# A minibinder at the surface of a DUF433 domain

The target, a bacterial DUF433 domain-containing protein: MRSRREKVSAPAWARHLTARADVCSGQLCAKGTRVPVAVILDSLAEGASERELLRSYPSLKPVHVRAAIAYAAHLVREEEVVPLVGRADKARREPSRRAG

The starting design, a 94-residue minibinder: SEEREELKEKFLAAIRTMMKLVEEKKSKKAAEYAAEFAEFISELESAGDLDRSMRRAARHALRTFANAPDEDVAIYKEVYYEMFRIQRRYEALQ

A model of the two together, with the target as the first chain:
């Protein structure tokens, strides 16, 4: 909680996101809003456009949507396995070693 | 399963609570939000795709909570969080 204010060297997305226990129950939210990052990402995955998101949540800004995506990209770099996708699916996504 | 049925019942009760809280604001926007909650109740009772219907209803509750004036946040907070937790739990149980 307190350390967020002092993270000057934090990744660019961090300055646009925050976690407040009394607002988000510890979930990461777009800073200055009550909109969880998870909801932003789930909406995009379901096909919502940025414009639709901004319309549904007038407090959101384009930078929040980009920050949510950047946060997800950061997490993917920290985790090498996607828990919801089986290892066979992960192996299938790699280029075939035989085909060139 | 027995847990999924309990979660559905709790979720419907939470939607009804949210709808009553919204209706107490007595504005045109409040009436629109309440009507959408009533549509979600109908949808959930019709035994369609419950996962999708609960996800959509929880998202509407989030809209209500996230877009509420600061003075009204406390009114919606507990019910929105309950709906969100129930929806995620229900989805996880398959």
């Amino acid at each position: 909680m307190r350390s967020r204010r002092e993270k000057v060297s934090a990744p660019a997305w961090a300055r646009h996101l925050t976690a407040r226990a009394d607002v988000c129950s510890g979930q990461l939210c777009a800073k200055g809003t009550r909109v969880p990052v998870a909801v932003i990402l789930d909406s995009l995955a379901e096909g919502a456009s940025e414009r639709e998101l901004l319309r549904s949540y007038p407090s959101l800004k384009p930078v929040h949507v980009r920050a949510a995506i950047a946060y997800a990209a950061h997490l993917v770099r920290e985790e090498e396995v996607v828990p919801l996708v089986g290892r066979a699916d992960k192996a299938r996504r790699e280029p075939s070693r035989r085909a060139g | 399963s027995e847990e999924r049925e309990e979660l559905k019942e709790k979720f419907l009760a939470a939607i009804r609570t949210m709808m009553k809280l919204v209706e107490e604001k007595k504005s045109k926007k409040a009436a629109e939000y309440a009507a959408e909650f009533a549509e979600f109740i109908s949808e959930l009772e019709s035994a369609g795709d419950l996962d999708r219907s609960m996800r959509r209803a929880a998202r509407h509750a989030l809209r209500t909570f996230a877009n509420a004036p600061d003075e009204d946040v406390a009114i919606y907070k507990e019910v929105y969080y309950e709906m969100f937790r129930i929806q995620r739990r229900y989805e996880a149980l398959q």

The target's site is largely loop: Ala21 to Ser25, Gln27, Arg34 to Pro36, Tyr57 and Pro58. Helices contribute Val39, Asp42, Ser43, Glu46 and Ser56. The binder faces this surface with helices 3 and 4 and the loop between them.

All structures and binding outcomes here come from computation, not measurement. Each round changes the binder and compares the result with the template, the best design so far. The partners that binder residues touch always belong to the target.

## Helices 3 and 4 along the target's loops

Round 1 makes Asn67→Ser. This helix 3 asparagine hydrogen-bonds to the backbone of target Ser56 and rests against Tyr57. The predicted binding is much weaker than the template's. Serine only grazes Arg34, and binder Ala66 stops packing against Arg34 and Tyr57. Serine is polar too, but probably too short to reach the Ser56 backbone.

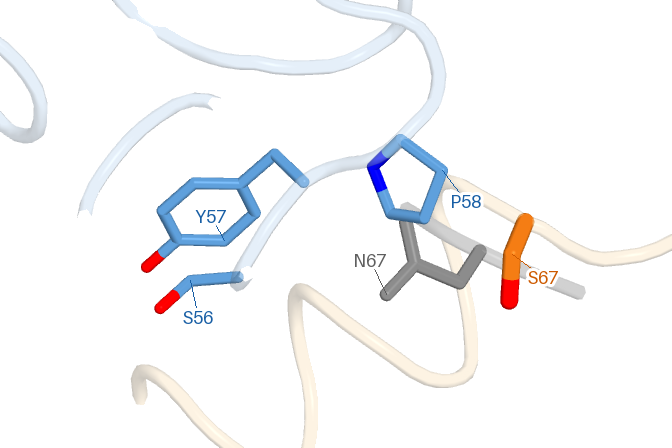
Asn67→Ser beside target Ser56, Tyr57 and Pro58, with the old side chain gray, the new one orange and target residues blue. In every panel, a dashed line is a polar contact in that particular model; a bond that most other predictions lack is treated as absent in the text.

Round 2 pairs Arg55→Glu with Tyr81→Phe. Binder Arg55 has no lasting partner, while Tyr81, in helix 4, leans on Ser25. The expected consequence is preserved binding, so the template stays. Glu55 finds no partner either, and Phe81 lies against Cys24 and Ser25. The hydroxyl at 81 seems dispensable.

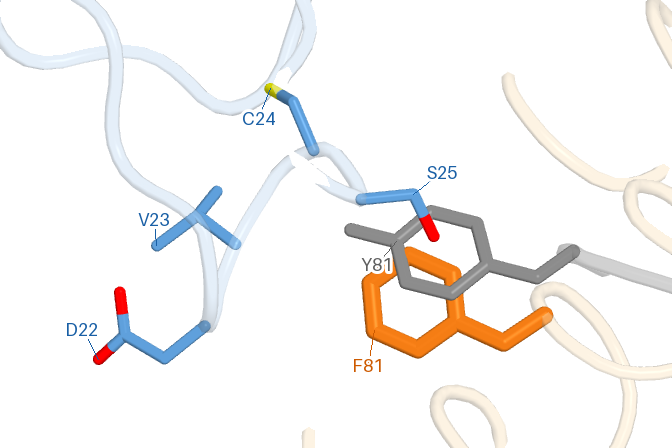
Tyr81→Phe beside target Asp22, Val23, Cys24 and Ser25.

Round 3 makes Phe65→Tyr. The phenylalanine packs against target Arg34 and hydrogen-bonds to it through its own backbone. This variant is predicted to bind more strongly and becomes the template. Tyrosine keeps both interactions, touches Cys24 and hydrogen-bonds to its backbone; binder Arg59 also gains a hydrogen bond to Ser43. Loops often leave backbone groups exposed, and the added hydroxyl plausibly takes advantage of one.

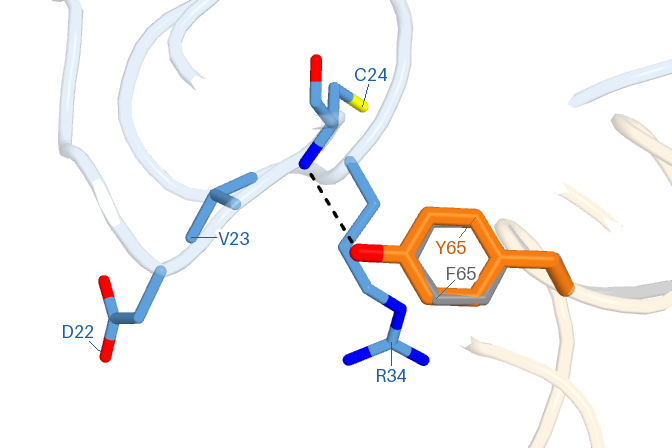
Phe65→Tyr beside target Asp22, Val23, Cys24 and Arg34.

## Helix 3 and the surrounding surface

Round 4 combines Arg59→Asp and Arg63→Leu. Binder Arg59 hydrogen-bonds to Ser43 and forms a salt bridge with Glu46, while Arg63 lies against Tyr57. The pair is a large loss for predicted binding. Leu63 still touches Tyr57, but Asp59 has no steady partner. A negative charge near Glu46 is a likely cause, although neither change is tested alone.

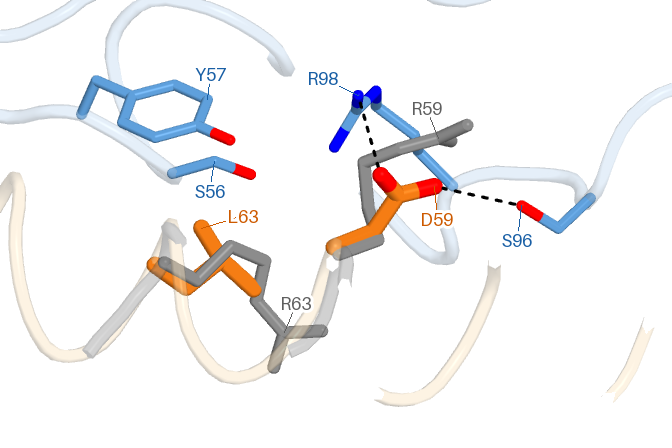
Arg59→Asp and Arg63→Leu with target Ser56, Tyr57, Ser96 and Arg98, the old binder overlaid on the new pose.

Round 5 makes Arg63→Lys and Asp70→Pro. Arg63 rests on target Tyr57, and Asp70 forms a salt bridge with Arg34. Computed binding is essentially unchanged, and neither change is kept. Lysine, also long and positive, maintains the Tyr57 contact. Proline gives up the salt bridge, suggesting that this charge pair contributes little.

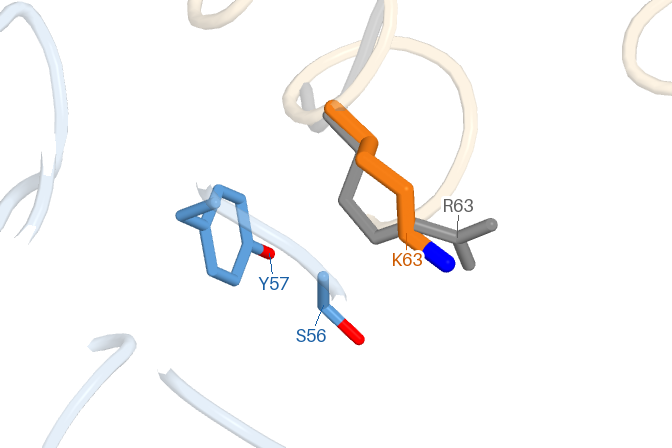
Arg63→Lys beside target Ser56 and Tyr57, the old binder overlaid on the new pose.

Round 6 makes Arg16→Lys in helix 1, where the arginine has no regular contact with the target. The modelled result is preserved binding, and the template stays. Lysine makes no steady contact either. Binder Arg59 loses its hydrogen bond to Ser43, apparently at little cost.

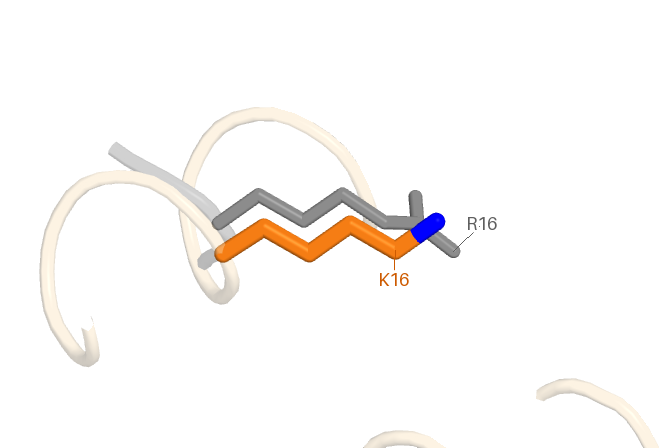
Arg16→Lys, with no target residue near enough to draw.

Round 7 makes Ala66→Val. The alanine sits against target Arg34 and Tyr57, with its backbone hydrogen-bonded to Arg34. This variant's predicted binding is far weaker than the template's. Valine retains those contacts and adds Val35, but binder Tyr65 loses its hold on Cys24. The branched side chain probably crowds a space suited to a methyl group, so an added contact need not mean a better fit.

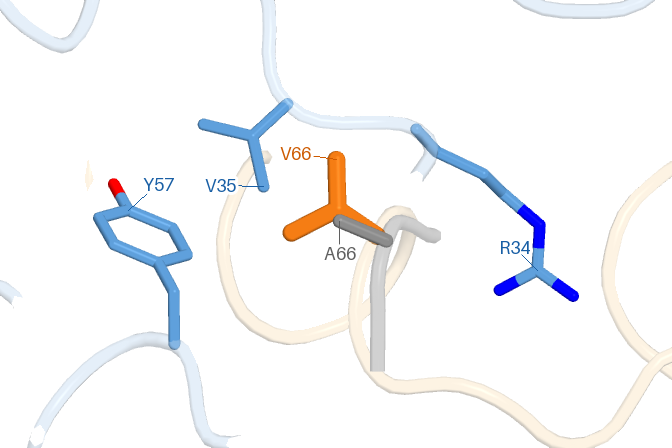
Ala66→Val beside target Arg34, Val35 and Tyr57.

Round 8 makes Tyr65→Leu, replacing the residue that packs and hydrogen-bonds with both Cys24 and Arg34 of the target. The change is a large loss for predicted binding. The complex cannot be modelled reliably, so the new contacts are unknown. Since phenylalanine also supports a defined interface, the flat aromatic ring, which can lie along an arginine, is probably what leucine fails to replace.

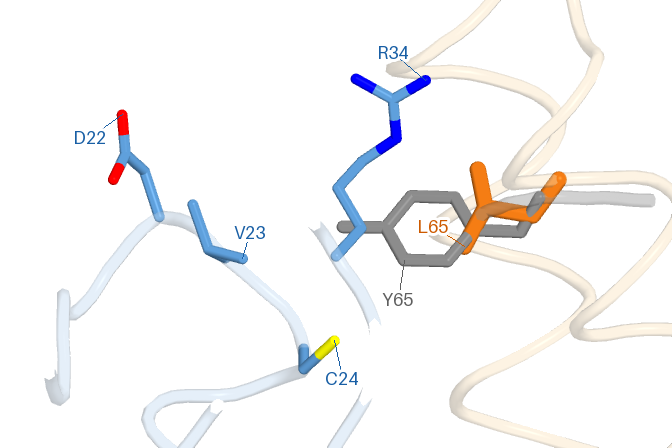
Tyr65→Leu with target Asp22, Val23, Cys24 and Arg34, the variant overlaid on the earlier design's pose.

## The face shared by helices 3 and 4

Round 9 brings together Leu62→Thr, Arg63→Lys, Val73→Ala and Phe84→Met. Leu62 touches target Pro36, Val39 and Tyr57; Arg63 touches Tyr57; Val73 meets Arg34; and Phe84 meets Gln27. Predicted binding improves, and all four changes enter the template.

Thr62 keeps Val39, Lys63 lies against Ser56 and Tyr57, Ala73 still meets Arg34, and Met84 has no steady partner. Binder Tyr81 gains a hydrogen bond to the Val23 backbone, while Tyr65 lets go of Cys24, so that contact is not always required. Smaller side chains at 62 and 73 may let the helices settle more comfortably, but no single change can be credited.

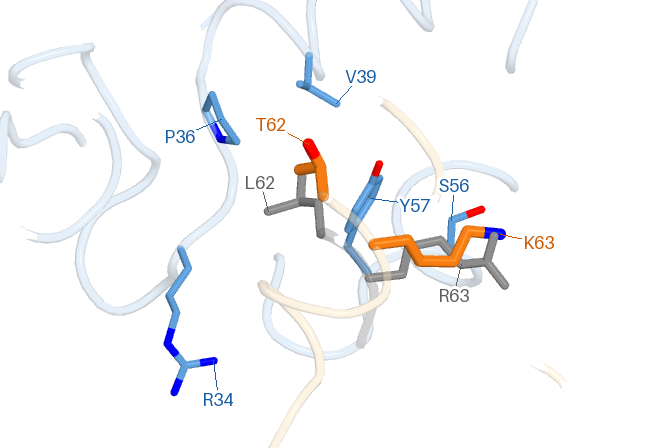
Leu62→Thr and Arg63→Lys beside target Arg34, Pro36, Val39, Ser56 and Tyr57.

Round 10 makes Asn67→Ile. The asparagine still hydrogen-bonds to the target's Ser56 backbone and packs against Tyr57. The computed consequence is greatly weakened binding. Isoleucine keeps the packing, but its side chain cannot hydrogen-bond. Taken with serine in round 1, this suggests that the position needs both a polar group and sufficient reach.

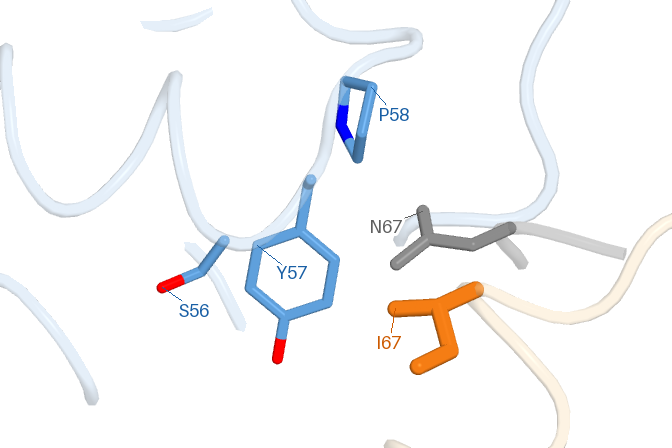
Asn67→Ile beside target Ser56, Tyr57 and Pro58.

Round 11 pairs Leu12→Ile with Tyr81→Gly. Leu12, in helix 1, has no steady target contact; Tyr81 hydrogen-bonds to the backbones of Val23 and Cys24 and packs against Cys24. This variant is expected to bind on par with the template, which stays. Ile12 has no partner, and Gly81 only brushes Ser25. Even the ring at 81 seems optional, despite how well connected it looks.

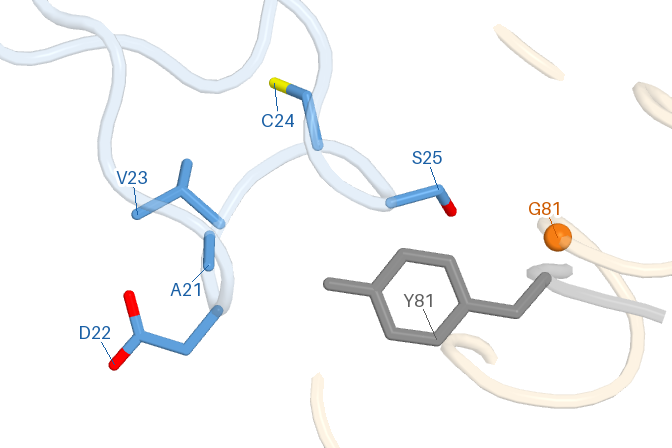
Tyr81→Gly beside target Ala21, Asp22, Val23, Cys24 and Ser25.

Round 12 makes Gly48→Glu and Tyr80→Trp. Gly48 lies in a loop with no lasting target contact, and Tyr80, in helix 4, only grazes Pro36. The pair is a gain for predicted binding, and both changes are carried forward. Glu48 finds no partner, while Trp80 packs against Cys24 and Pro36, and binder Tyr81 releases Val23 and Cys24. The larger ring probably covers this nonpolar patch better, though a contribution from Glu48 cannot be excluded.

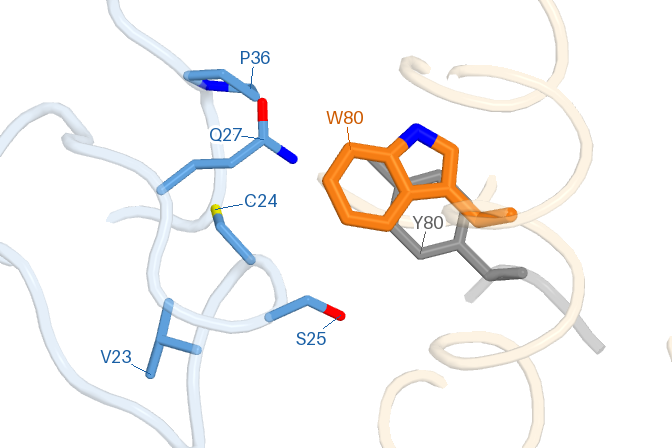
Tyr80→Trp beside target Val23, Cys24, Ser25, Gln27 and Pro36.

## The edges of the interface

Round 13 combines Ala57→Gly in helix 3 with Arg85→Asp in helix 4. Neither binder residue has a steady target contact. Predicted binding weakens, and the template stays. The replacements make no steady contact either. Elsewhere, binder Thr62 trades Tyr57 for Pro36, and Tyr65 and Tyr81 hydrogen-bond to the backbones of Val23 and Ala21, respectively. These shifts do not explain the result; glycine may destabilize the helix, or the charge reversal may matter.

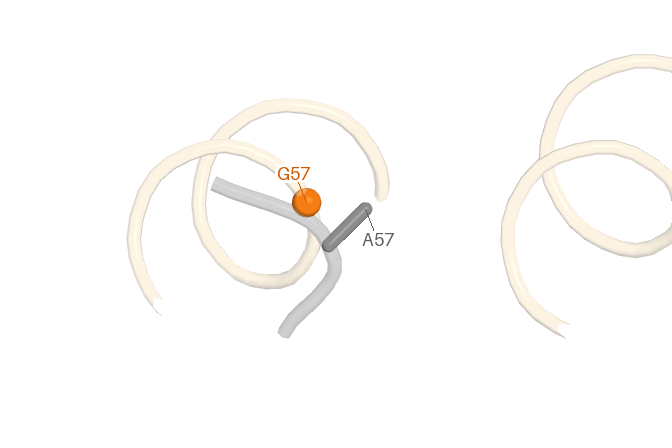
Ala57→Gly, with no target residue near enough to draw.

Round 14 makes Asp70→Pro alone, replacing the salt-bridge partner of target Arg34. The expected consequence is preserved binding, so Asp70 remains. Proline scarcely reaches Arg34. As round 5 suggests, the bridge appears expendable, perhaps because water competes for these charges. Proline is also generally tolerated at the start of a helix, where this residue sits.

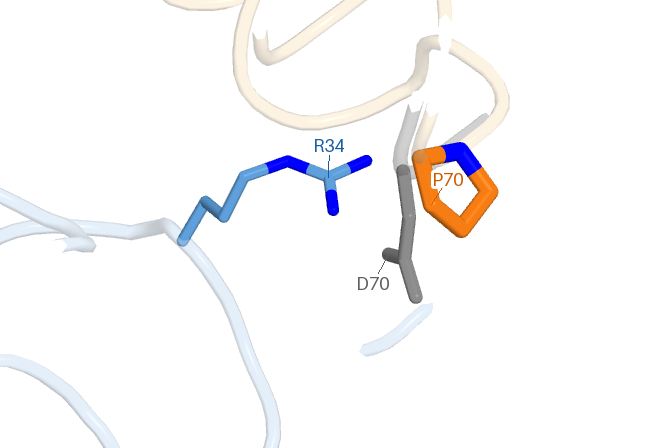
Asp70→Pro beside target Arg34.

Round 15 pairs Leu50→Pro with His60→Glu, both at helix 3 positions without regular target contact. This variant's computed binding is about level with the template's, and neither change is kept. The new residues have no steady partners either, which probably accounts for the tolerance.

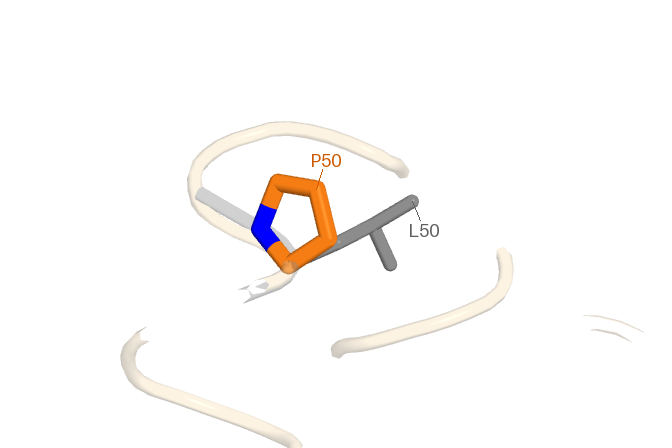
Leu50→Pro, with no target residue near enough to draw.

## Around target Arg34 and Tyr57

Round 16 makes Ala73→Leu and Lys77→Arg. Ala73 packs against Arg34, while Lys77 lightly brushes Ala21, Asp22 and Ser25. The pair is a large loss for predicted binding. Leu73 still meets Arg34, Arg77 grazes Asp22, and binder Thr62 loses Tyr57. With valine and alanine both accommodated at 73, leucine may be too long, but Arg77 could share the responsibility.

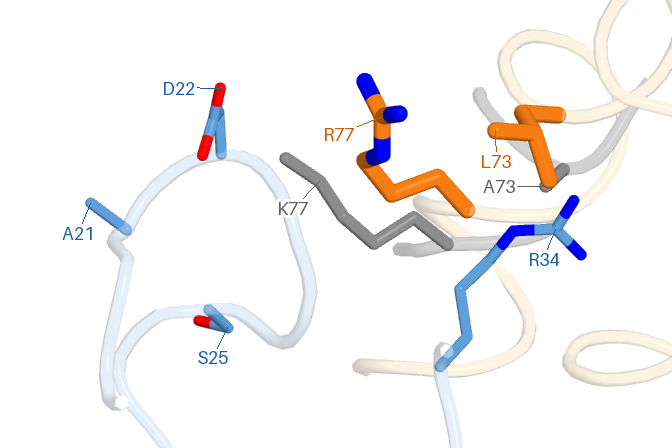
Lys77→Arg and Ala73→Leu beside target Ala21, Asp22, Ser25 and Arg34.

Round 17 combines Lys63→Glu with Pro69→Phe. Lys63 lies against target Tyr57, and Pro69, in the connecting loop, barely reaches Arg34. Modelled binding falls far below the template's. Both replacements keep these contacts, and binder Tyr65 gains a hydrogen bond to the Val23 backbone, so the contacts offer no explanation. Reversing the charge at 63 or losing proline's hold on the loop's shape could be responsible.

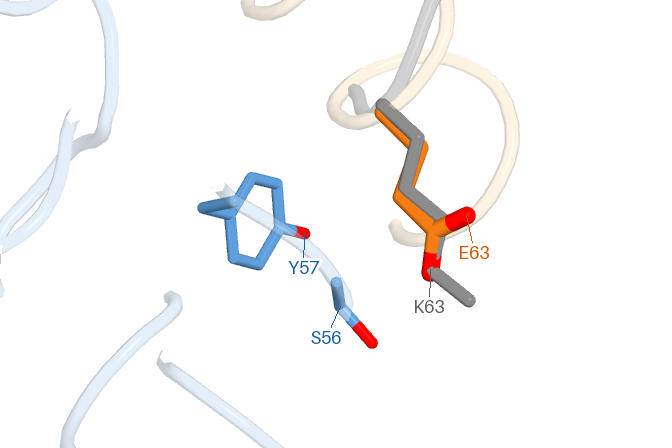
Lys63→Glu beside target Ser56 and Tyr57.

Round 18 makes Lys63→Arg, Asn67→Ser, Trp80→Tyr and Arg88→His. Lys63 and Asn67 touch target Tyr57, Asn67 hydrogen-bonds to the Ser56 backbone, Trp80 covers Cys24 and Pro36, and Arg88 hydrogen-bonds to Gln27. The predicted consequence is much weaker binding.

Arg63 keeps Tyr57, but Ser67 only grazes Arg34, Tyr80 only brushes Pro36 and Val39, and His88 has no steady partner. Binder Ala66 loses Tyr57, while Tyr81 picks up Cys24. Ser67 is the leading suspect, given its effect alone in round 1, though the other changes may contribute.

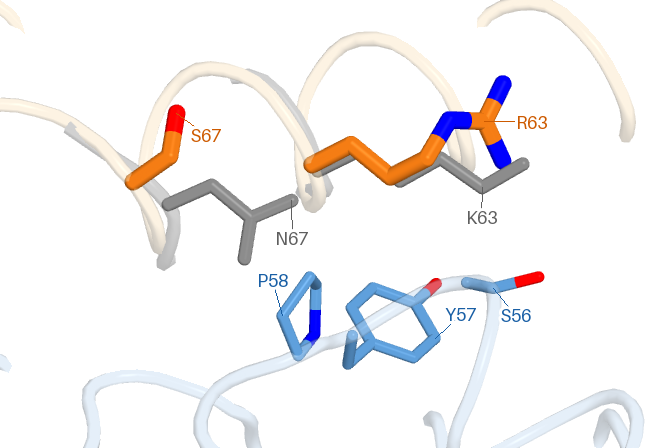
Lys63→Arg and Asn67→Ser beside target Ser56, Tyr57 and Pro58.

Round 19 pairs Ala66→Arg with Ala68→Thr. Ala66 nestles against target Arg34 and Tyr57, and the backbone of Ala68 hydrogen-bonds to Arg34. This variant is predicted to bind far more weakly than the template, and no trustworthy arrangement of the complex emerges. If valine crowds position 66, arginine probably does too, while also placing a positive charge beside Arg34. The effect of Thr68 cannot be separated.

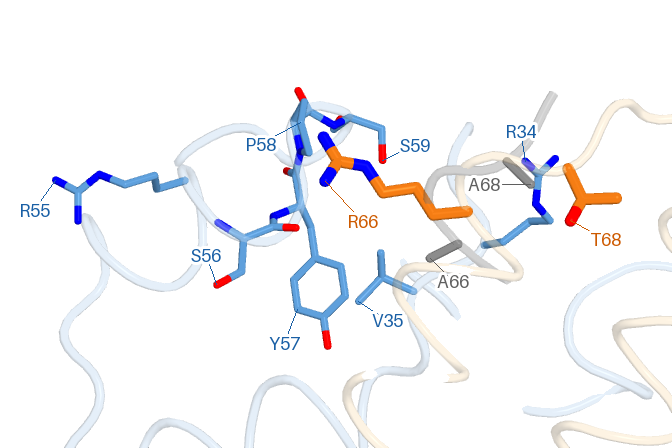
Ala66→Arg and Ala68→Thr with target Arg34, Val35, Arg55, Ser56, Tyr57, Pro58 and Ser59, the variant overlaid on the earlier design's pose.

## The whole interface

The best design is the template from round 12: SEEREELKEKFLAAIRTMMKLVEEKKSKKAAEYAAEFAEFISELESAEDLDRSMRRAARHATKTYANAPDEDAAIYKEVWYEMMRIQRRYEALQ

It carries Gly48→Glu, Leu62→Thr, Arg63→Lys, Phe65→Tyr, Val73→Ala, Tyr80→Trp and Phe84→Met. Its predicted binding is far better than the starting design's, and its interface is modelled with confidence. In this final model, binder Tyr65 again hydrogen-bonds to the Cys24 backbone, and binder Arg55 joins Arg59 in pairing with target Glu46.

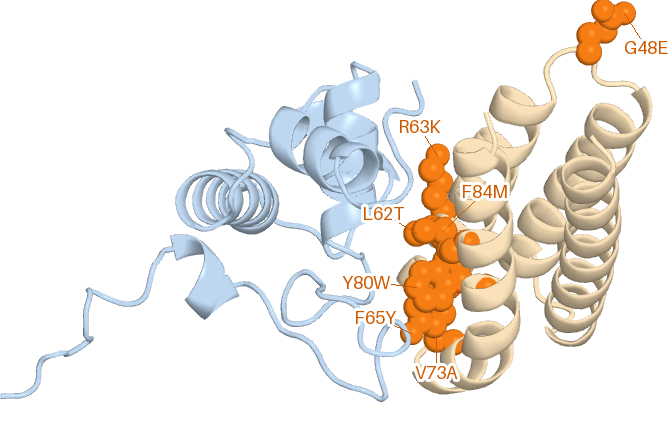
The final complex, with the target pale blue, the binder pale orange and side chains that differ from the start as orange spheres.

The predictions favor a binder that fits closely around target Arg34 and Tyr57, with the end of helix 3 carrying the interface. Binder position 65 needs an aromatic ring against Arg34, preferably tyrosine, which can also bond to the Cys24 backbone. Position 66 needs a small side chain, alanine, and position 67 needs asparagine's polar reach to the Ser56 backbone.

Around this core, with less certainty because the changes come in groups, the predictions favor tryptophan at 80 over target Cys24 and Pro36, threonine at 62 against Val39, and alanine at 73 against Arg34. They also favor arginine at 59, facing Glu46, and a long positive side chain at 63, along Tyr57. The salt bridge from 70 and the side chain at 81 appear optional.

The changes to avoid, on these predictions, are added bulk at 66, a nonaromatic residue at 65, and a shorter or nonpolar residue at 67. Negative charge at 59 or 63 and a long side chain at 73 are suspect as well.